Researcher: The target is a Knr4/Smi1-like domain-containing protein from Acinetobacter, and the binder is a nanobody.

Target sequence: MTLLKTHIEFRSDNFPPTSEEKEEWDRQIWGHTLAKYLSEELPKYGLNVSDFINEDWGYLIPLADEKFKGIWVGCNHYQEYENGFWVFIDPCRPIIKKGFFKKIDISEQLTFVADILNEILTSNPEIYAQHWWDEKDMKLIGE

Starting nanobody: QVQLQESGGGLVQAGGSLRLSCAASGNTGIIKLVGWYRQAPGKEREFVAAILRSGSTLYADSVKGRFTISRDNAKNTVYLQMNSLKPEDTAVYYCASGSGEYWGQGTQVTVSS

The predicted pose of the binder on its target:
Amino acid sequence: MTLLKTHIEFRSDNFPPTSEEKEEWDRQIWGHTLAKYLSEELPKYGLNVSDFINEDWGYLIPLADEKFKGIWVGCNHYQEYENGFWVFIDPCRPIIKKGFFKKIDISEQLTFVADILNEILTSNPEIYAQHWWDEKDMKLIGE
Amino acid sequence: QVQLQESGGGLVQAGGSLRLSCAASGNTGIIKLVGWYRQAPGKEREFVAAILRSGSTLYADSVKGRFTISRDNAKNTVYLQMNSLKPEDTAVYYCASGSGEYWGQGTQVTVSS
């Protein structure tokens, strides 16, 4: 059984809330500036994106390439720290169903996307305290 | 400007092996991602394999277990070891940067029965 590390937390002062997000401060969910940054960086590594989508939990960045179909990157503010953020990959499990009788192992795709995110986040000197979590560890800290 | 140069193509019998090289030169550091693609006559270009500068890899399903991508960052060179070659692997093989900004000229691989 492979435990995939699909969630990364970090800190940075470079992703403040926008004016619109400040008006919705009671939701305590932001990440537009981070989503825009990731959307600009991901294509430099061959992960094409079309746009990012505001959700009630944060921002969703769908991957556009056929080989990553059904995989997306999400991001939001991590409320424990004022400058803390989450970035994560969905689905977080390596086996998915495709149609009624097909199961597809996407562990290589998930790992590759995670490694690209790691390159992006660790190569920026204004981003620090990076820590990867798997699904098991996420249940422990989110509970 | 980055230049990518493939080498190592040729004619080989089915079941044989070839090793392709992709050497990067010019005004560059270590390229963030290098991919191998191939195009057979009358077909669309298809993804074969990719490698990050960290060493992480991704393969197309059609080549898993037969092809191995690797890199030597000191030589700024990426390799594609192709084992158990099939006639269906016949194509021009290209290396490219992940951004798609730089492509090599291609190297012909021909696998005979």

How does this design sit on the target?

Modeller: The structures and binding effects are all predictions, not measurements, and may be mistaken. Numbering runs sequentially along each chain, without an antibody scheme.

The nanobody covers a mostly helical patch, mainly with CDR2. Its L52 lies against target F112, D115 and I116, and its L58 against target K67, F68, E108, Q109 and F112. Nearby, binder S56 hydrogen-bonds to target D115, and binder R53 forms a salt bridge with target E119.

In CDR1, K32 meets target Y45 and L33 meets target F112. From the framework, F47 touches target K67 and K64 pairs with target E108, while G98 in CDR3 shares a backbone hydrogen bond with target G46. Each mutant is compared with the parent sequence, meaning the best design up to that point.

Researcher: What does L52->E do to the leucine lying against target F112, D115 and I116?

Modeller: It is expected to reduce affinity, so L52 stays. The mutant has no reliable predicted placement. Glutamate would bring a negative charge beside two hydrophobic side chains and the target's acidic D115, which is probably a poor match.

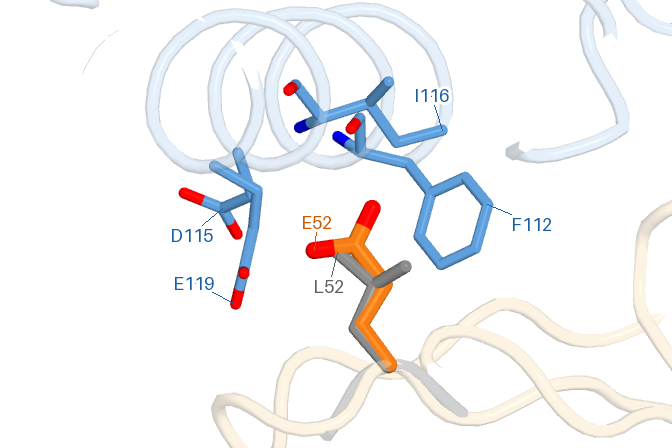
L52->E overlaid on the parent's pose near target F112, D115, I116 and E119, with the old side chain gray, the new one orange and target residues blue. Only one of the repeated predictions is pictured each time, with dashes for its possible hydrogen bonds; the discussion ignores those that don't recur across predictions.

Researcher: Binder A50 in CDR2 only grazes target F112. What about A50->L?

Modeller: That replacement is expected to help, and it enters the parent sequence. L50 reaches target K67 and F112, suggesting that it fills space alanine leaves empty. Elsewhere, binder S54 gains backbone and side-chain hydrogen bonds to target E119, while binder R53 loses its salt bridge to that residue and binder L58 loses contact with target K67.

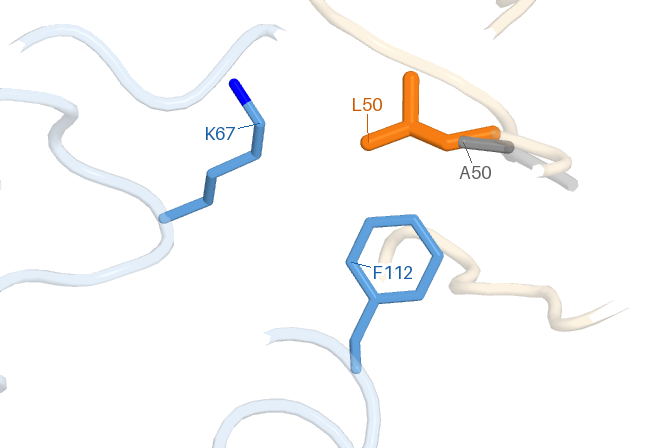
A50->L with target K67 and F112.

Researcher: Binder L58 now touches target F68, E108, Q109 and F112. How does L58->I fare?

Modeller: It is expected to hurt badly, and the parent keeps leucine. No trustworthy arrangement of the complex emerges. Isoleucine is equally large but branches closer to the backbone, a shape that may fit poorly in this particular parent.

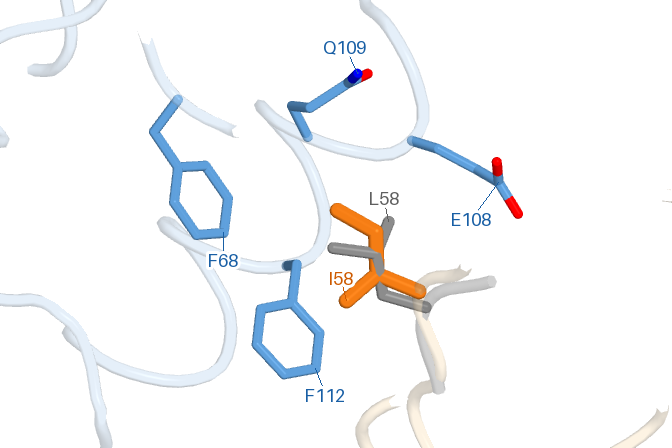
L58->I with target F68, E108, Q109 and F112.

Researcher: And S56->A, where the serine touches target F112 and D115 and hydrogen-bonds to the latter?

Modeller: This mutant is expected to reduce affinity sharply, so S56 is retained. Its position on the target is uncertain. Alanine lacks the hydroxyl, so losing the bond to the target's D115 carboxylate is the likely cost.

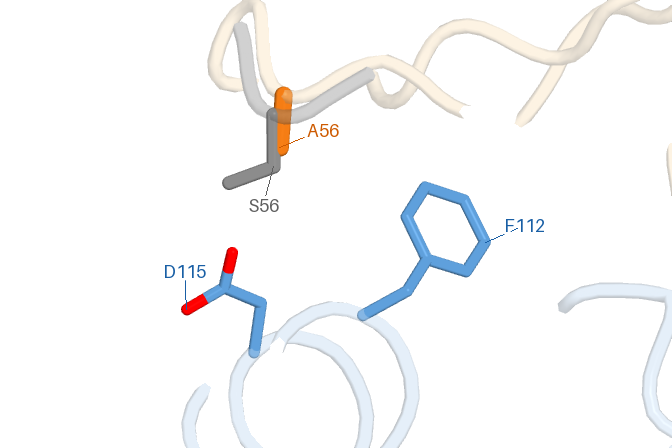
S56->A with target F112 and D115.

Researcher: What happens with L52->F, at the binder's contact with target F112, D115 and I116?

Modeller: Phenylalanine is expected to hurt a great deal and is not kept. The mutant cannot be placed with confidence. Hydrophobic character alone seems insufficient here, perhaps because a rigid ring is too bulky against the target helix.

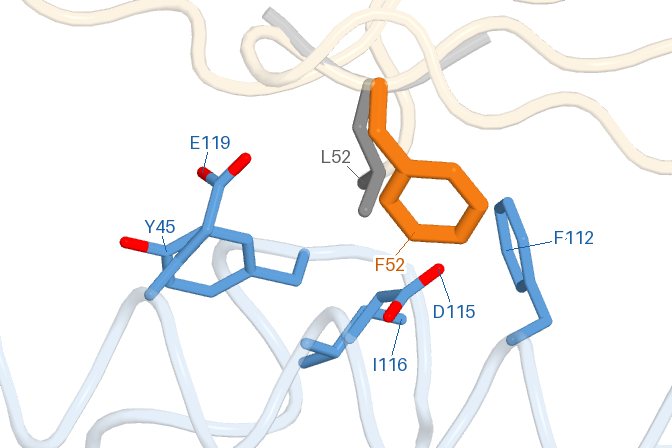
L52->F overlaid on the parent's pose, with target Y45, F112, D115, I116 and E119.

Researcher: And L52->I, starting from those same contacts?

Modeller: Affinity is expected to stay about the same, so the parent sequence is unchanged. I52 keeps target F112, D115 and I116 and also reaches target Y45. An aliphatic side chain of leucine's size apparently serves, with no evident benefit from the extra contact.

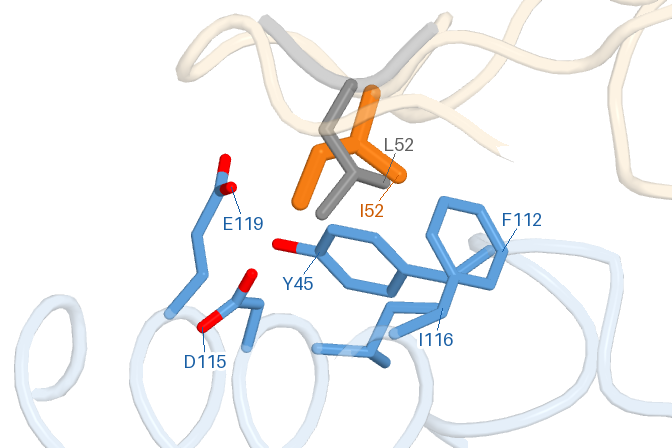
L52->I with target Y45, F112, D115, I116 and E119.

Researcher: In CDR1, the parent's L33 rests against target Y45 and F112. What does L33->S do?

Modeller: It is expected to enhance affinity greatly, and S33 joins L50 in the parent sequence. Serine gives up target F112 but still touches target Y45 and now hydrogen-bonds to its backbone.

The rest of the interface adjusts too. Binder Y59 gains backbone hydrogen bonds with target K67 and E108, and binder L58 regains target K67. Binder F47 and L50 lose that lysine, and binder S54 loses its side-chain bond to target E119. The small polar residue may both satisfy an exposed backbone group and let the nanobody settle more favorably.

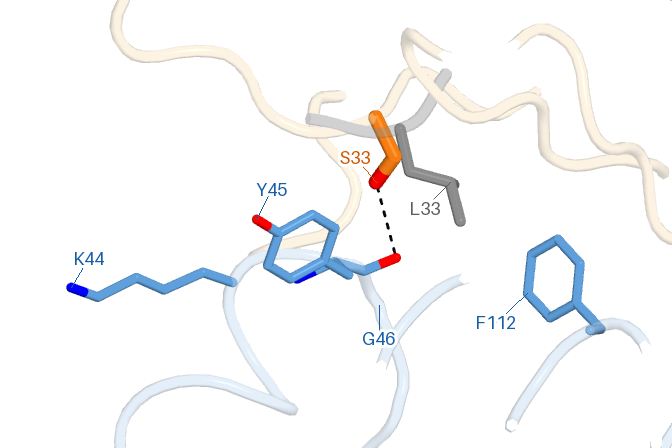
L33->S with target K44, Y45, G46 and F112.

Researcher: The neighboring binder residue, V34, has no consistent contact with the target. What about V34->I?

Modeller: It is expected to make little difference, and valine stays. Isoleucine makes no lasting contact either, so the added methyl group probably lies outside the interface.

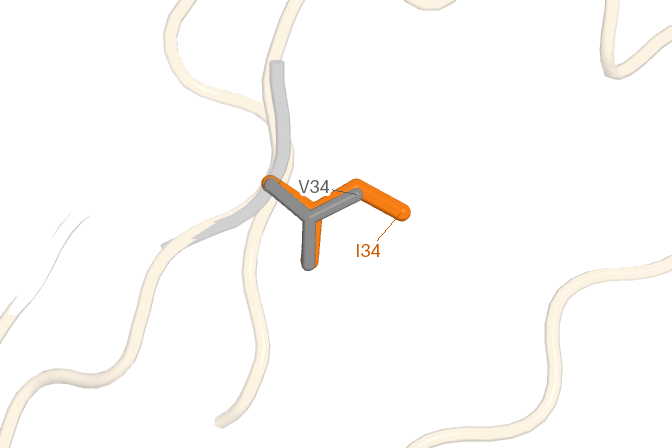
V34->I, with no target residue near enough to be drawn.

Researcher: Binder K32 lies along target K44 and Y45. How does K32->M compare?

Modeller: Methionine is expected to reduce affinity markedly, so K32 remains. There is no dependable bound model, and the contacts don't explain the loss, since the binder's lysine has no salt bridge to give up.

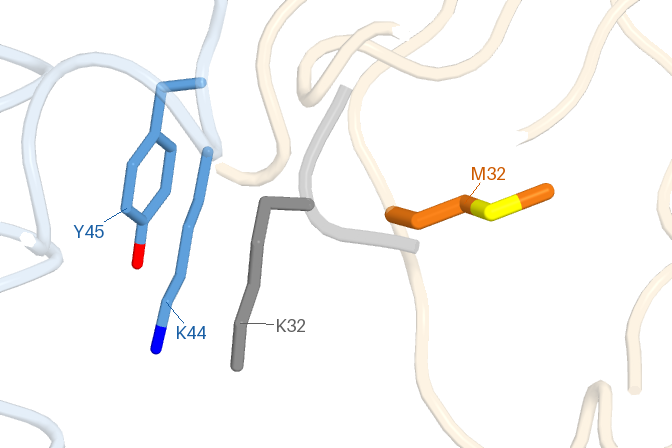
K32->M overlaid on the parent's pose, with target K44 and Y45.

Researcher: Binder L50 currently touches just target F112. What follows from L50->Y?

Modeller: That is expected to hurt considerably, and leucine is retained. Y50 touches target K67 and F112, binder F47 regains target K67, and binder S54 recovers its bond to target E119. However, binder Y59 loses its backbone bonds with target K67 and E108, and a salt bridge between binder D61 and target K67 disappears. The larger ring plausibly shifts the nanobody away from polar contacts worth more than those it gains.

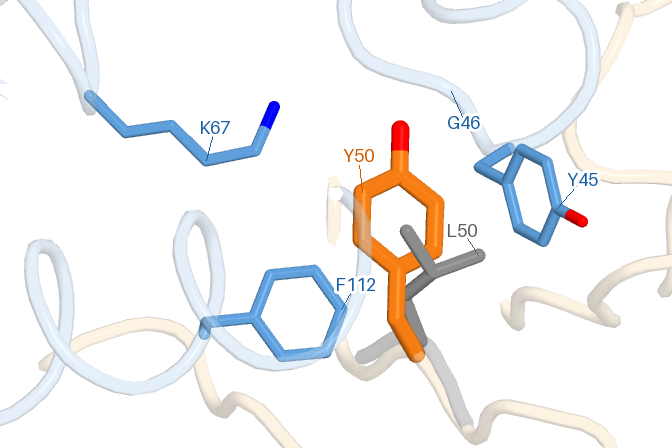
L50->Y with target Y45, G46, K67 and F112.

Researcher: What about L58->Y, where the leucine sits among target K67, F68, E108 and F112?

Modeller: It is expected to reduce affinity steeply, leaving the parent as it is. The prediction settles on no clear binding position. The space between the target's loop and helix may be too tight for tyrosine.

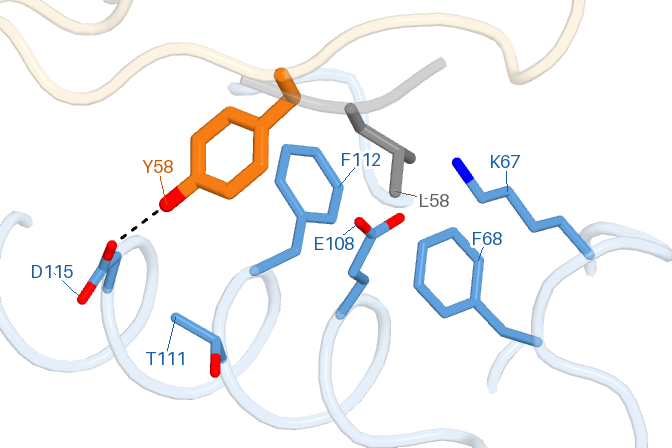
L58->Y with target K67, F68, E108, T111, F112 and D115.

Researcher: Binder L52 still contacts target F112, D115 and I116. What does L52->N give?

Modeller: Asparagine is expected to hurt severely and is not carried forward. No convincing complex is predicted. It is close to leucine in size, but its polar amide is probably a poor partner for target F112 and I116.

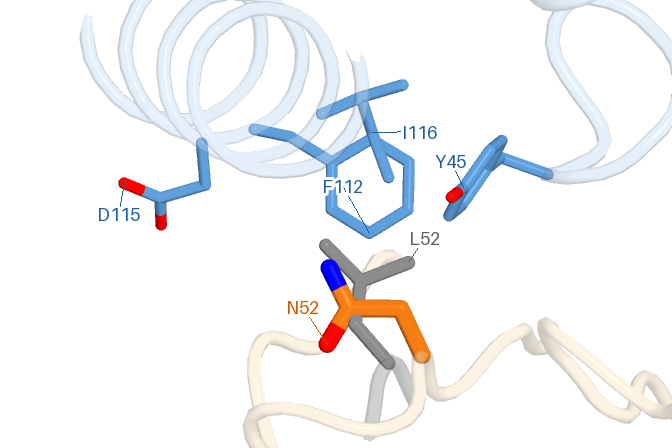
L52->N with target Y45, F112, D115 and I116.

Researcher: How does L58->I fare in the present parent, where the leucine touches target K67, F68, E108 and F112?

Modeller: Here it is expected to enhance affinity, and I58 becomes part of the parent sequence. It keeps those contacts and adds target Q109, and binder K64 no longer sits close to the like-charged target K67. A closer fit and less repulsion could both contribute.

The earlier parent, in which this replacement is expected to hurt badly, differs only in having L33 instead of S33. The adjustment that accompanies serine may create room for isoleucine's shape.

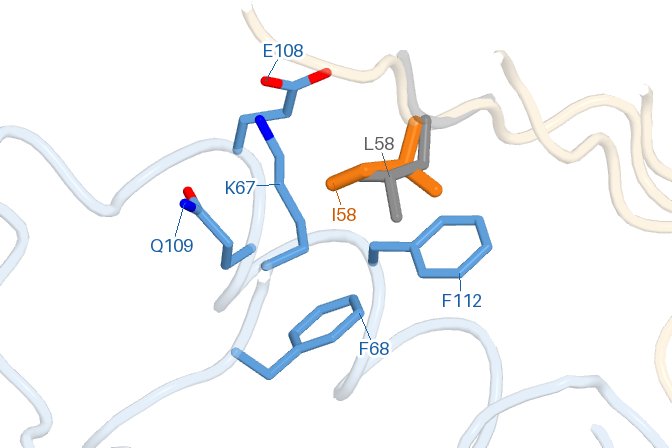
L58->I with target K67, F68, E108, Q109 and F112.

Researcher: Binder L50 rests on target F112. What about L50->A, restoring the starting residue?

Modeller: The reversal is expected to hurt greatly, so L50 stays. The mutant lacks a reliable placement. Alanine presumably reopens a gap beside target F112, which may matter more now that binder position 33 no longer covers that ring.

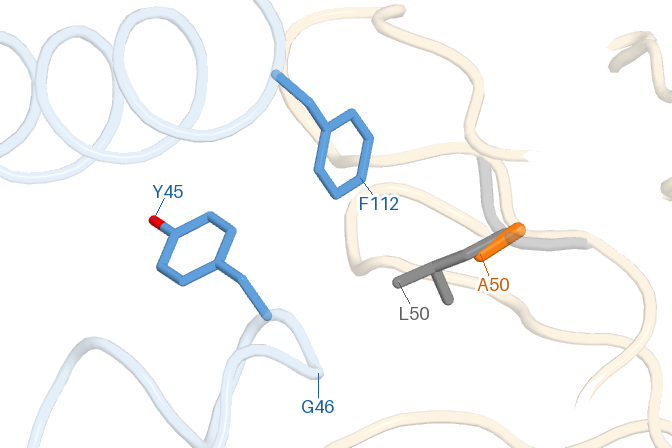
L50->A overlaid on the parent's pose, with target Y45, G46 and F112.

Researcher: And I58->M, where the isoleucine contacts target K67, F68, E108, Q109 and F112?

Modeller: Methionine is expected to reduce affinity, so I58 is kept. M58 touches the same target residues, but binder Y59 loses its backbone hydrogen bond with target E108. The longer, more flexible side chain may hold the adjacent backbone less well.

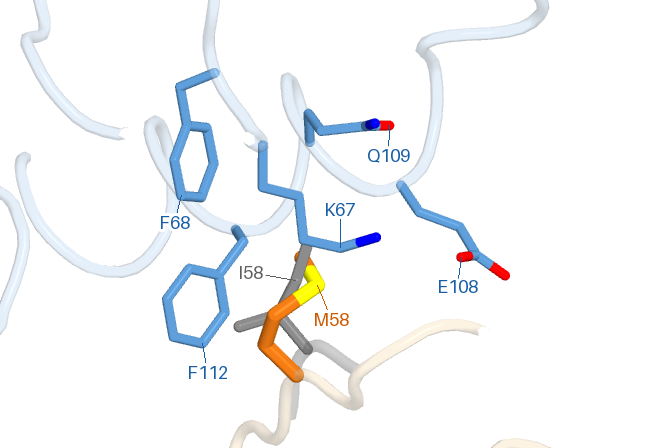
I58->M with target K67, F68, E108, Q109 and F112.

Researcher: Which design comes out best overall?

Modeller: The one carrying L33->S/A50->L/L58->I. Together these replacements are expected to enhance affinity greatly over the start, and the interface is predicted with confidence.

Final nanobody: QVQLQESGGGLVQAGGSLRLSCAASGNTGIIKSVGWYRQAPGKEREFVALILRSGSTIYADSVKGRFTISRDNAKNTVYLQMNSLKPEDTAVYYCASGSGEYWGQGTQVTVSS

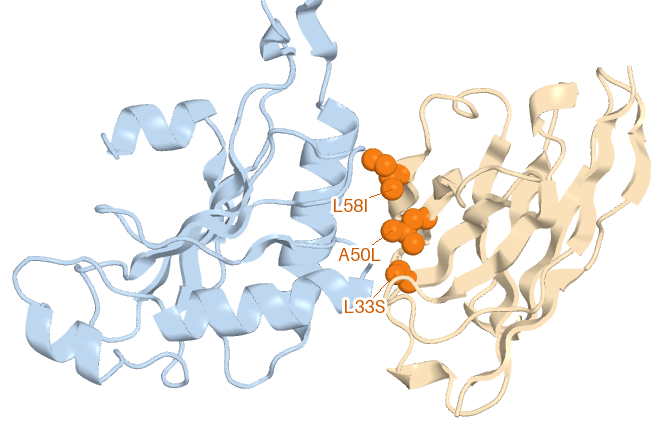
The whole final complex, with the target pale blue, the binder pale orange and the side chains that differ from the start as orange spheres.

Researcher: What does this target want from a binder?

Modeller: The predictions favor medium-sized aliphatic side chains around target F112: leucine at binder position 50, leucine or isoleucine at 52, and isoleucine at 58 provided serine is at 33.

Around that core, they favor small hydrogen-bonding residues, with binder S33 meeting the backbone of target Y45 and binder S56 meeting target D115. They also favor keeping binder K32 against target K44 and Y45. The modelled rim includes hydrogen bonds from binder S54 to target E119 and from binder Y59 to target K67 and E108, plus salt bridges from binder D61 to target K67 and binder K64 to target E108, though no mutant tests those binder positions directly.

The predictions argue against aromatic rings at binder positions 50, 52 and 58, glutamate or asparagine at 52, alanine at 50 or 56, and methionine at 32 or 58. They favor filling the space around target F112 with side chains that leave the surrounding backbone hydrogen bonds intact.